Mutating a nanobody against a bacterial DUF559 domain-containing protein

The target, a bacterial DUF559 domain-containing protein: MFATLLKQMFGECEREYRFHPIRRFRFDYAIPSKKIAIEQEGGAWTGGRHTRPKGYISDMEKYNLAVSMGWRVLRFTPDQMMKTETINLIKKVYDN

The starting nanobody, numbered sequentially along its chain: QVQLQESGGGLVQPGGSLRLSCAASGDLSIMNNVGWYRQAPGHQRELVAVKTSSGYTGYTESVKGRFTISRDNARKMVYLQMNSLKPEDTAVYYCNAVRVVRSGHLIGAVTYWGQGTQVTVSS

Computed backbone of the complex, before any changes:
């Protein structure tokens, strides 16, 4: 399980983490001490949940507000989540 | 590169009003978000108001209906109109601007802060 791997690597991983004091936005996964969020987006090859204009605008607003609060947001497709390059990128962001 | 400078703070009686101004030294129009935060002594800096380039405006619950954020990109200004002020609004208020940056899978920000302006609400 992805959350278990992150908890083993970094000592914490929160699921469905509510990050905004005003909006009901949540991250799929979070490392709160470092303000790192990991988002699992829909299947890229099927067009996913990214439908313009409504879906796209909502995702942009969520991430704009998250980063304004100091979060760094990493987005991956489901098939990318356990790949070595994904884990290495998360570790690179964590160490910086 | 943007520098932010707040003004308009001061001492005011409960129920009074203040208008905070924030002057930007650079192009404000490229900022995805502008906002106001506040920090009372011994407390963490907290979000007060945010305005995004997409038109969303959000306020923390304790100021909703009393405070209004606005931005004027042409004049390079961000404002916070504060009405019906209460003693619990006493804090240093900071202007904030955020440019969202994206690099592959990573979404992050370049964040700019002002130096703060003191607001004191006291009878």
């Amino acid at each position: 399980m992805f959350a278990t791997l992150l908890k083993q690597m970094f000592g914490e991983c929160e699921r469905e983490y509510r990050f905004h004091p005003i909006r009901r936005f949540r991250f799929d996964y979070a490392i709160p001490s470092k303000k790192i969020a990991i988002e699992q987006e829909g299947g890229a090859w099927t067009g996913g949940r990214h439908t313009r204009p409504k879906g796209y605008i909502s995702d942009m607003e969520k991430y704009n507000l998250a980063v304004s609060m100091g979060w760094r947001v990493l987005r991956f497709t489901p098939d990318q989540m356990m790949k070595t390059e994904t884990i290495n990128l998360i570790k690179k962001v964590y160490d910086n | 590169q943007v520098q932010l400078q707040e003004s308009g703070g001061g001492l005011v009686q409960p129920g009074g009003s203040l208008r905070l101004s924030c002057a930007a030294s650079g192009d404000l129009s490229i900022m995805n978000n502008v906002g106001w935060y506040r920090q009372a002594p011994g407390h963490q800096r907290e979000l007060v108001a945010v305005k995004t380039s997409s038109g969303y405006t959000g306020y923390t619950e304790s100021v909703k209906g009393r405070f209004t954020i606005s931005r004027d990109n042409a004049r390079k200004m961000v404002y916070l109109q504060m009405n019906s002020l209460k003693p619990e609004d006493t804090a240093v208020y900071y202007c904030n601007a955020v440019r969202v940056v994206r690099s592959g899978h990573l979404i992050g920000a370049v964040t700019y802060w002002g130096q703060g302006t003191q607001v004191t609400v006291s009878s």

All structures and changes in binding described here are predictions, not measurements.

Round 1. Should G58N and I107F be made together, recognition of the target is predicted to deteriorate. In the starting design, binder Gly58 in CDR2 only grazes target Ile22. Binder Ile107 in CDR3 packs against target Tyr63, Val67 and Arg75, and forms a backbone hydrogen bond with Val73. Both replacements add bulk, but the variant cannot be placed reliably on the target, and either could be responsible.

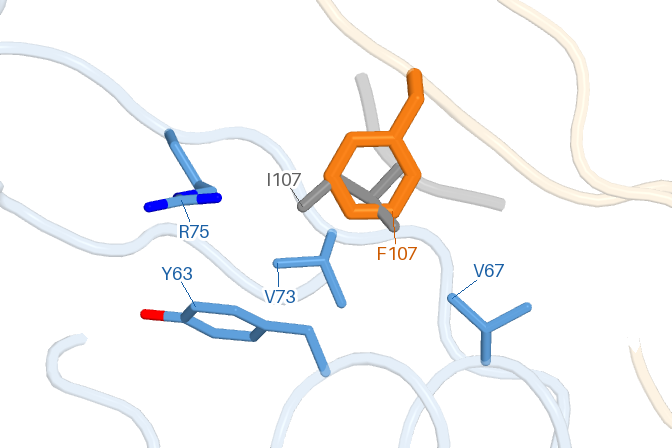
I107F beside target Tyr63, Val67, Val73 and Arg75, with the old side chain gray, the new one orange and target residues blue. In every panel, a dashed line is a polar contact in that particular model; the text goes by what most predictions agree on, which may be fewer bonds.

Round 2. For the binder carrying G58M and L106M, predicted association is disfavored relative to the running best, still the starting design. Binder Leu106 in CDR3 rests on Arg72 and Leu74 of a target strand. Methionine keeps the hydrophobic character but is more flexible, and at position 58 it puts a long side chain where there was none. No dependable binding geometry emerges, and the two effects cannot be separated.

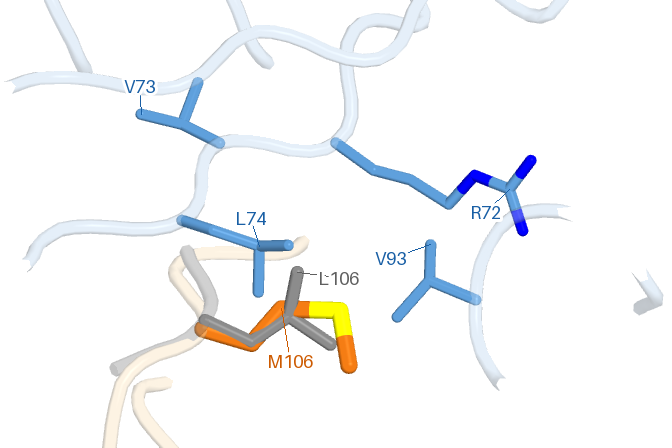
L106M with target Arg72, Val73, Leu74 and Val93.

Round 3. With N32H and Y56R, binding is expected to decrease relative to the running best. Binder Asn32 in CDR1 hardly reaches target Asn64, whereas Tyr56 in CDR2 lies against target Arg23, Glu61 and Leu65. An arginine might pair with Glu61, but it also gives up the aromatic ring and brings positive charge toward Arg23. The variant's position is too uncertain to tell what happens.

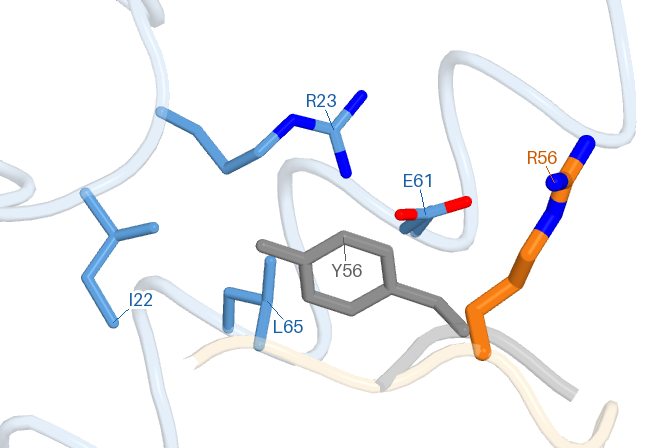
Y56R laid onto the earlier design's pose, with target Ile22, Arg23, Glu61 and Leu65.

Round 4. The G58L, I107W variant shows poorer predicted binding, with no trustworthy pose. As in round 1, binder position 58 gains a side chain and Ile107 becomes aromatic. A large, rigid indole could crowd target Tyr63 and Val67 and strain the backbone pairing with Val73, though the leucine may equally be the problem.

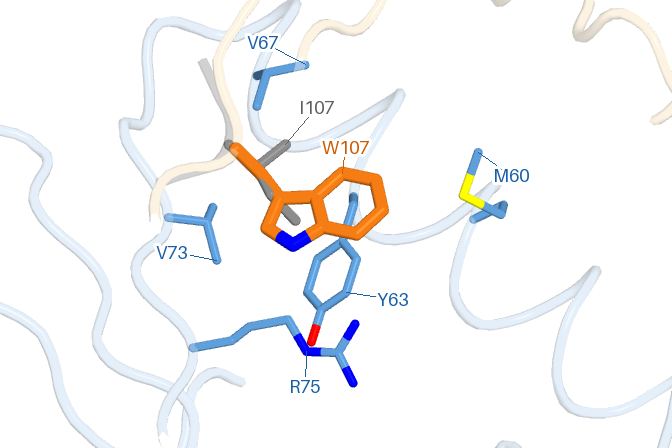
I107W among target Met60, Tyr63, Val67, Val73 and Arg75.

Round 5. Should V50T and Y56R be combined, the model expects recognition to deteriorate. Binder Val50 in CDR2 packs against Leu65 on a target helix, as does Tyr56. Threonine has valine's shape but swaps a methyl for a hydroxyl, so both mutations bring polar groups toward that leucine. The new contacts remain unknown, since the variant is not convincingly docked.

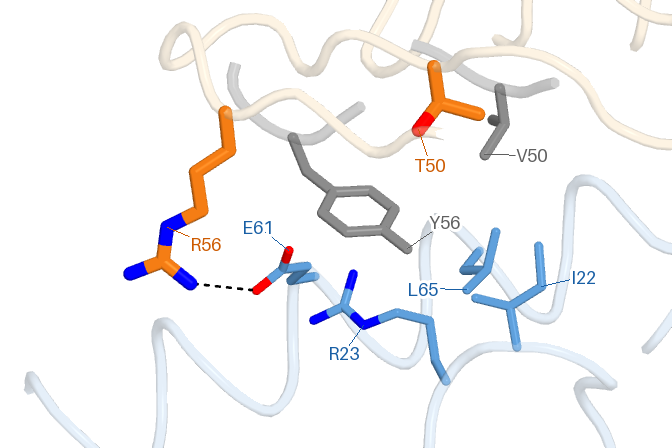
Y56R and V50T with target Ile22, Arg23, Glu61 and Leu65.

Round 6. For the binder carrying N33Q, computed association is less favorable than for the running best. Binder Asn33 in CDR1 packs against target Asn64 and hydrogen bonds to its backbone. Glutamine offers the same amide one carbon farther out, and that is enough to leave the pose in doubt. The longer reach may fit poorly so close to the helix.

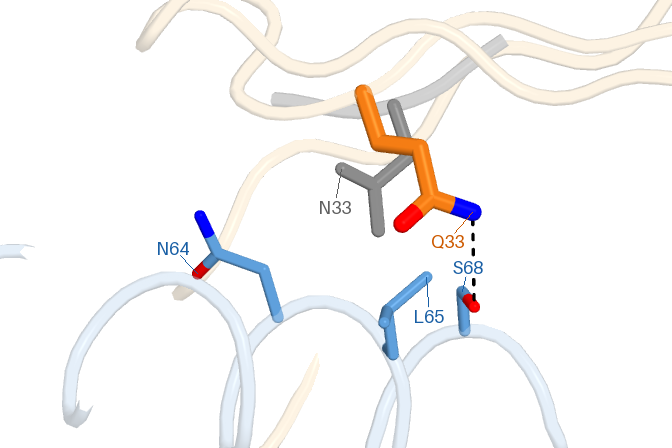
N33Q beside target Asn64, Leu65 and Ser68.

Round 7. Once N33L and I107F are introduced, predicted binding falls below that of the running best. Leucine cannot make the side-chain hydrogen bond from binder position 33 to target Asn64, and phenylalanine again changes the shape presented to target Tyr63 and Val67. No reliable complex results. Because I107F also appeared in a losing pair in round 1, this says little about leucine itself.

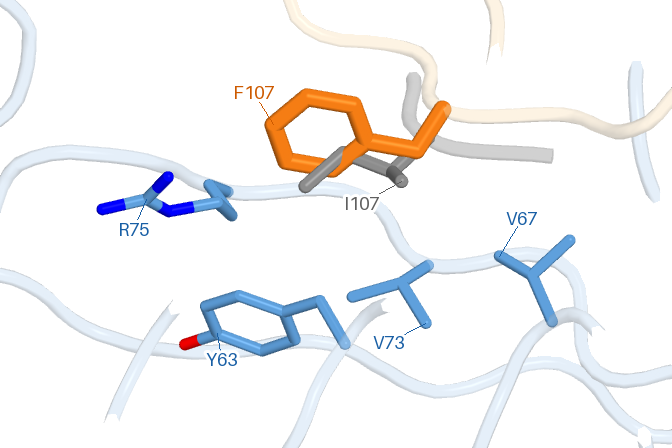
I107F with target Tyr63, Val67, Val73 and Arg75.

Round 8. The V100I, G108I variant is predicted to bind more poorly. In CDR3, binder Val100 packs against target Asn64 and Val67, while Gly108 just brushes Val67. The first mutation adds only one carbon and the second a whole branched side chain. Together they may overfill the space beside the helix, but there is no settled pose in which to check.

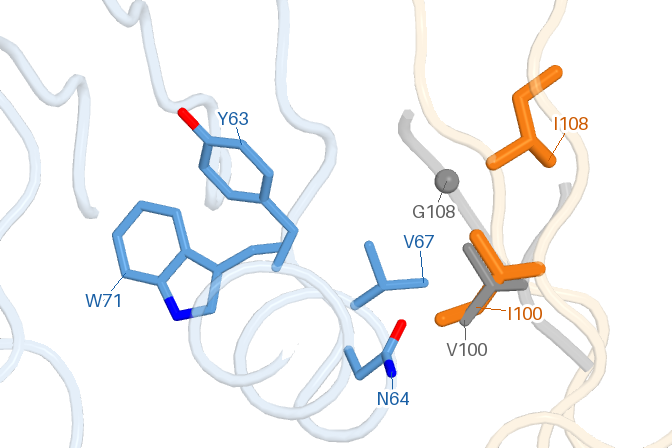
V100I and G108I near target Tyr63, Asn64, Val67 and Trp71.

Round 9. Should Y56K be made alone, predicted recognition deteriorates, and the binder's placement becomes uncertain. Lysine replaces the ring that lay against target Arg23, Glu61 and Leu65 with a thin, flexible, charged chain. Any attraction to Glu61 apparently fails to make up for the lost packing surface.

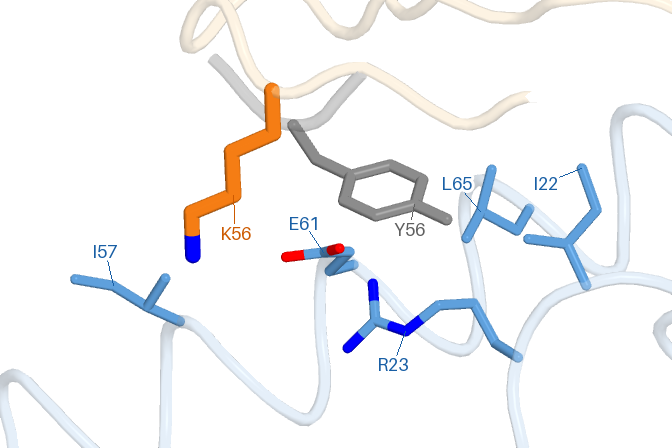
Y56K laid onto the earlier design's pose, with target Ile22, Arg23, Ile57, Glu61 and Leu65.

Round 10. For the binder carrying V50N, association is computed to be disfavored relative to the running best. Binder Val50 gives target Leu65 a nonpolar partner, whereas an amide needs hydrogen bonds that a leucine side chain cannot supply. Although the variant has no clear pose, that mismatch is a plausible cause and is consistent with round 5.

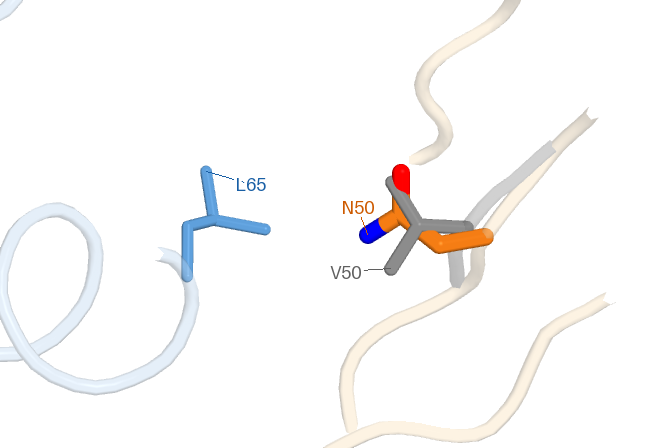
V50N laid onto the earlier design's pose, beside target Leu65.

Round 11. With G108V alone, binding is expected to decrease, and no credible arrangement is found. Binder Gly108 makes little contact with target Val67, so its value may lie in taking up no room or in allowing backbone angles that branched residues resist. Either would also fit the result with isoleucine in round 8.

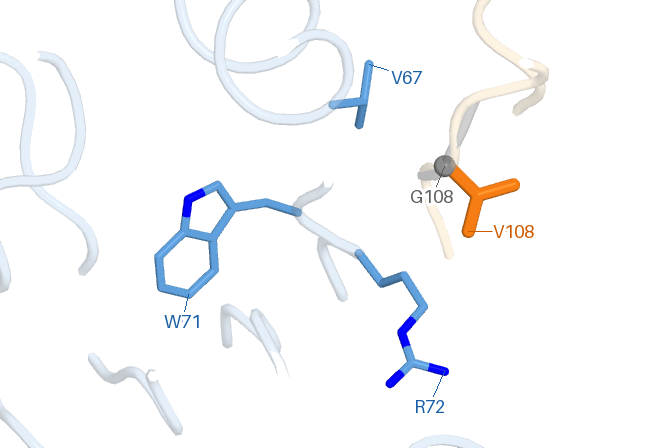
G108V near target Val67, Trp71 and Arg72.

Round 12. The Y56R variant shows poorer modelled binding, again without a firm pose. This isolates a mutation from rounds 3 and 5: it is harmful by itself, so those rounds cannot count against N32H or V50T. Like lysine, arginine seems a poor substitute for an aromatic face against target Arg23, Glu61 and Leu65.

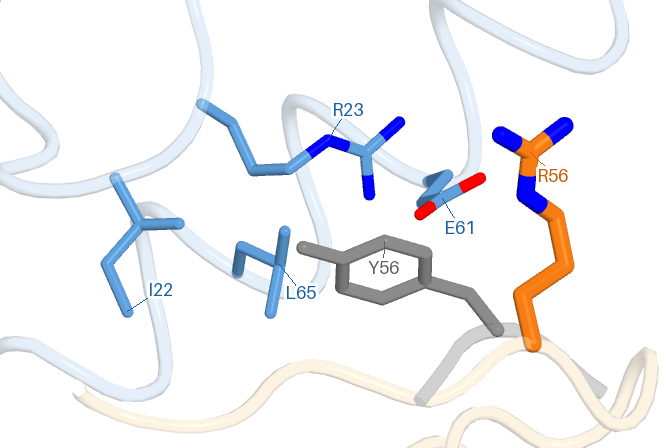
Y56R with target Ile22, Arg23, Glu61 and Leu65.

Round 13. Should N33W and Y56L be made, recognition is expected to deteriorate. Tryptophan puts a bulky ring where the small binder Asn33 met target Asn64, and leucine offers target Arg23, Glu61 and Leu65 less surface than tyrosine did. The model cannot settle on a complex, and either crowding or lost packing could be the reason.

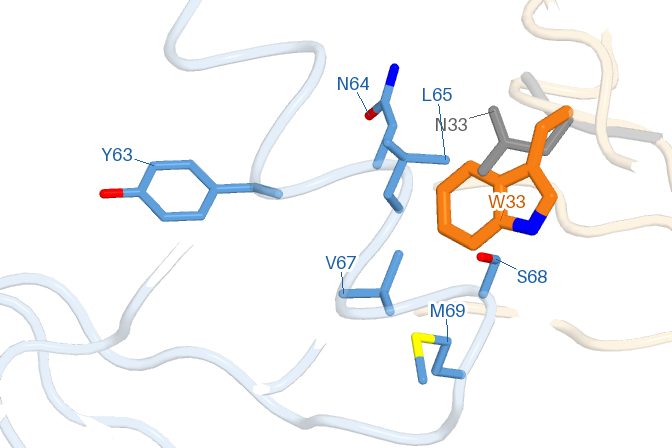
N33W laid onto the earlier design's pose, along target Tyr63, Asn64, Leu65, Val67, Ser68 and Met69.

Round 14. For the binder carrying Y56W, predicted association is favored over the running best. Binder Trp56 keeps tyrosine's contacts with target Arg23, Glu61 and Leu65 and also reaches Ile22. The broader ring probably bridges the target's loop and helix more fully, which fits the losses seen with every nonaromatic replacement here. Y56W is carried forward.

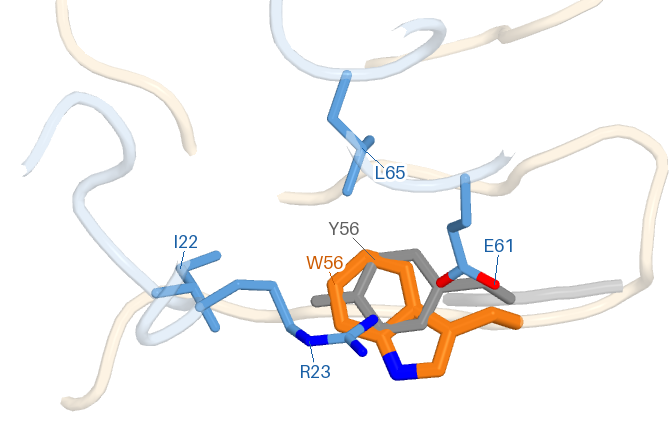
Y56W with target Ile22, Arg23, Glu61 and Leu65.

Round 15. Once H105N and A109G are added, binding is expected to increase relative to the running best. In CDR3, binder Asn105 does what histidine did, hydrogen bonding to the backbone of target Arg75 through both main chain and side chain, and packing against Phe76 and Leu89. Gly109 gives up most of alanine's contact with target Val67, which binder Val98 now touches. The loop may settle a little differently, but the contacts do not clearly explain the gain or say which mutation earns it. Both are kept.

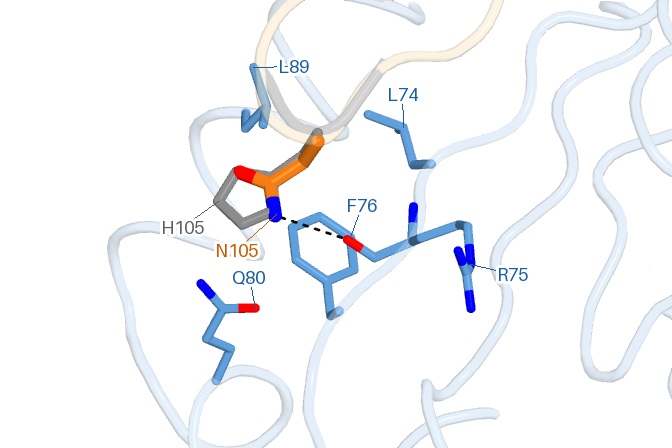
H105N with target Leu74, Arg75, Phe76, Gln80 and Leu89.

Round 16. The L106R, T111D variant shows far poorer predicted binding and adopts a different pose. In the running best, binder Leu106 packs against target Arg72, Leu74 and Val93; Arg106 holds no consistent contact. Binder Thr111 only skimmed target Val67, while Asp111 forms a salt bridge with target Lys91 but also approaches the like-charged Asp95. Losing the leucine's hydrophobic packing is a plausible cause, though it is not tested alone. A new salt bridge need not mean a better complex.

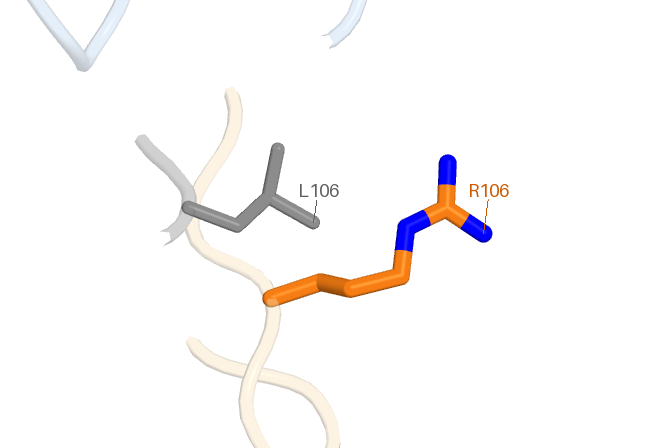
L106R, with the old binder laid onto the new pose and no target residue close enough to be drawn.

Round 17. Should V98H be made, predicted recognition deteriorates. Binder Val98 in CDR3 packs against target Val67 and Ser68, but histidine keeps only Ser68. A hydrogen bond that binder Asn33 makes to Ser68 in the running best also disappears. The larger, more polar ring seems to fit this part of the helix less well and to disturb its neighbor.

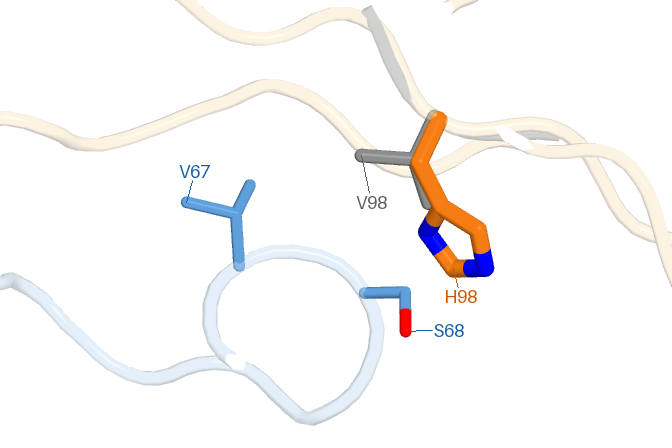
V98H beside target Val67 and Ser68.

Round 18. For the binder carrying N33I, computed association is strongly favored over the running best. Binder Asn33 was hydrogen bonded to target Ser68 and the Asn64 backbone. Ile33 gives up both bonds and packs against Asn64, Leu65 and Ser68, so close nonpolar contact appears to be worth more here. Shape probably matters too, since glutamine lost on its own, and leucine and tryptophan lost in pairs, all on the starting design. N33I is carried forward.

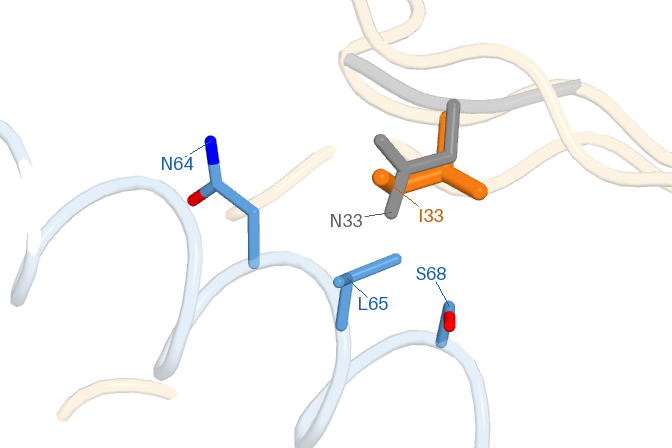
N33I with target Asn64, Leu65 and Ser68.

Round 19. With G58I and G109D, binding is expected to drop far below that of the running best, and no reliable pose remains. The two binder glycines lightly touch target Ile22 and Val67, respectively. Isoleucine may crowd the target loop, while aspartate would place a charge beside a hydrophobic residue. Neither is isolated, and both are discarded.

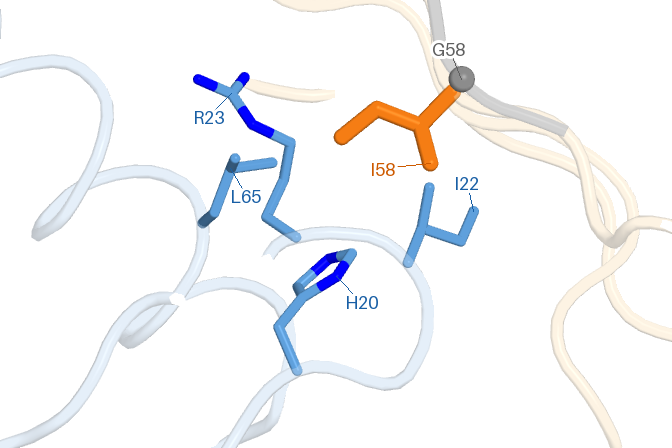
G58I laid onto the earlier design's pose, with target His20, Ile22, Arg23 and Leu65.

The best design overall comes from round 18 and carries N33I, Y56W, H105N and A109G. It has a confidently modelled interface and is predicted to bind far better than the starting nanobody.

The final sequence: QVQLQESGGGLVQPGGSLRLSCAASGDLSIMNIVGWYRQAPGHQRELVAVKTSSGWTGYTESVKGRFTISRDNARKMVYLQMNSLKPEDTAVYYCNAVRVVRSGNLIGGVTYWGQGTQVTVSS

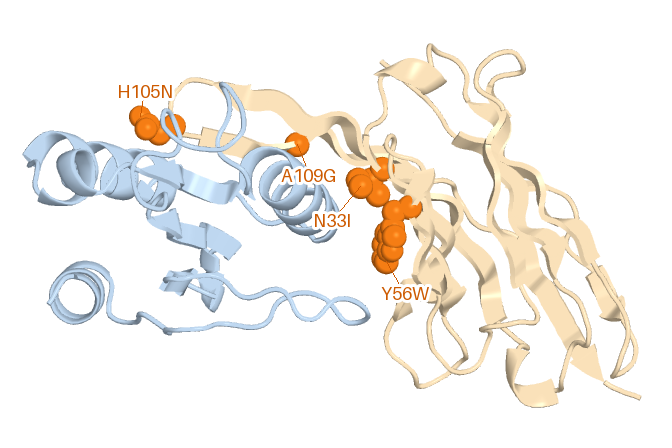
The whole final complex, with the target pale blue, the binder pale orange and the side chains that differ from the start as orange spheres.

Along the target helix from Glu61 to Ser68, the predictions favor compact, nonpolar binder side chains: isoleucine at 33 and valines at 98 and 100, with valine also preferred to asparagine at 50. Where that helix meets the target loop bearing Ile22 and Arg23, they favor a broad aromatic residue at binder position 56, with tryptophan ahead of tyrosine. Around it in the final model, binder Thr52 packs against target Leu65, Ser54 hydrogen bonds to Glu61, and framework Leu47 covers Pro21 and Ile22, though none of these three is varied.

At the target strand, the favored design pairs the backbones of binder residues 105 and 107 with target Arg75 and Val73. Asparagine or histidine at 105 supplies a further hydrogen bond, Leu106 covers target Arg72, Leu74 and Val93, and Ile107 lies against Tyr63 and Arg75.

The predictions disfavor lysine or arginine at binder position 56, glutamine at 33, histidine at 98 and a branched side chain in place of Gly108. Side chains at 58, aromatics at 107, replacements for Leu106 and aspartate at 109 or 111 also warrant caution, although they appear only in losing pairs. On the whole, the predictions favor well-fitted hydrophobic packing and preserved backbone pairing over added charge.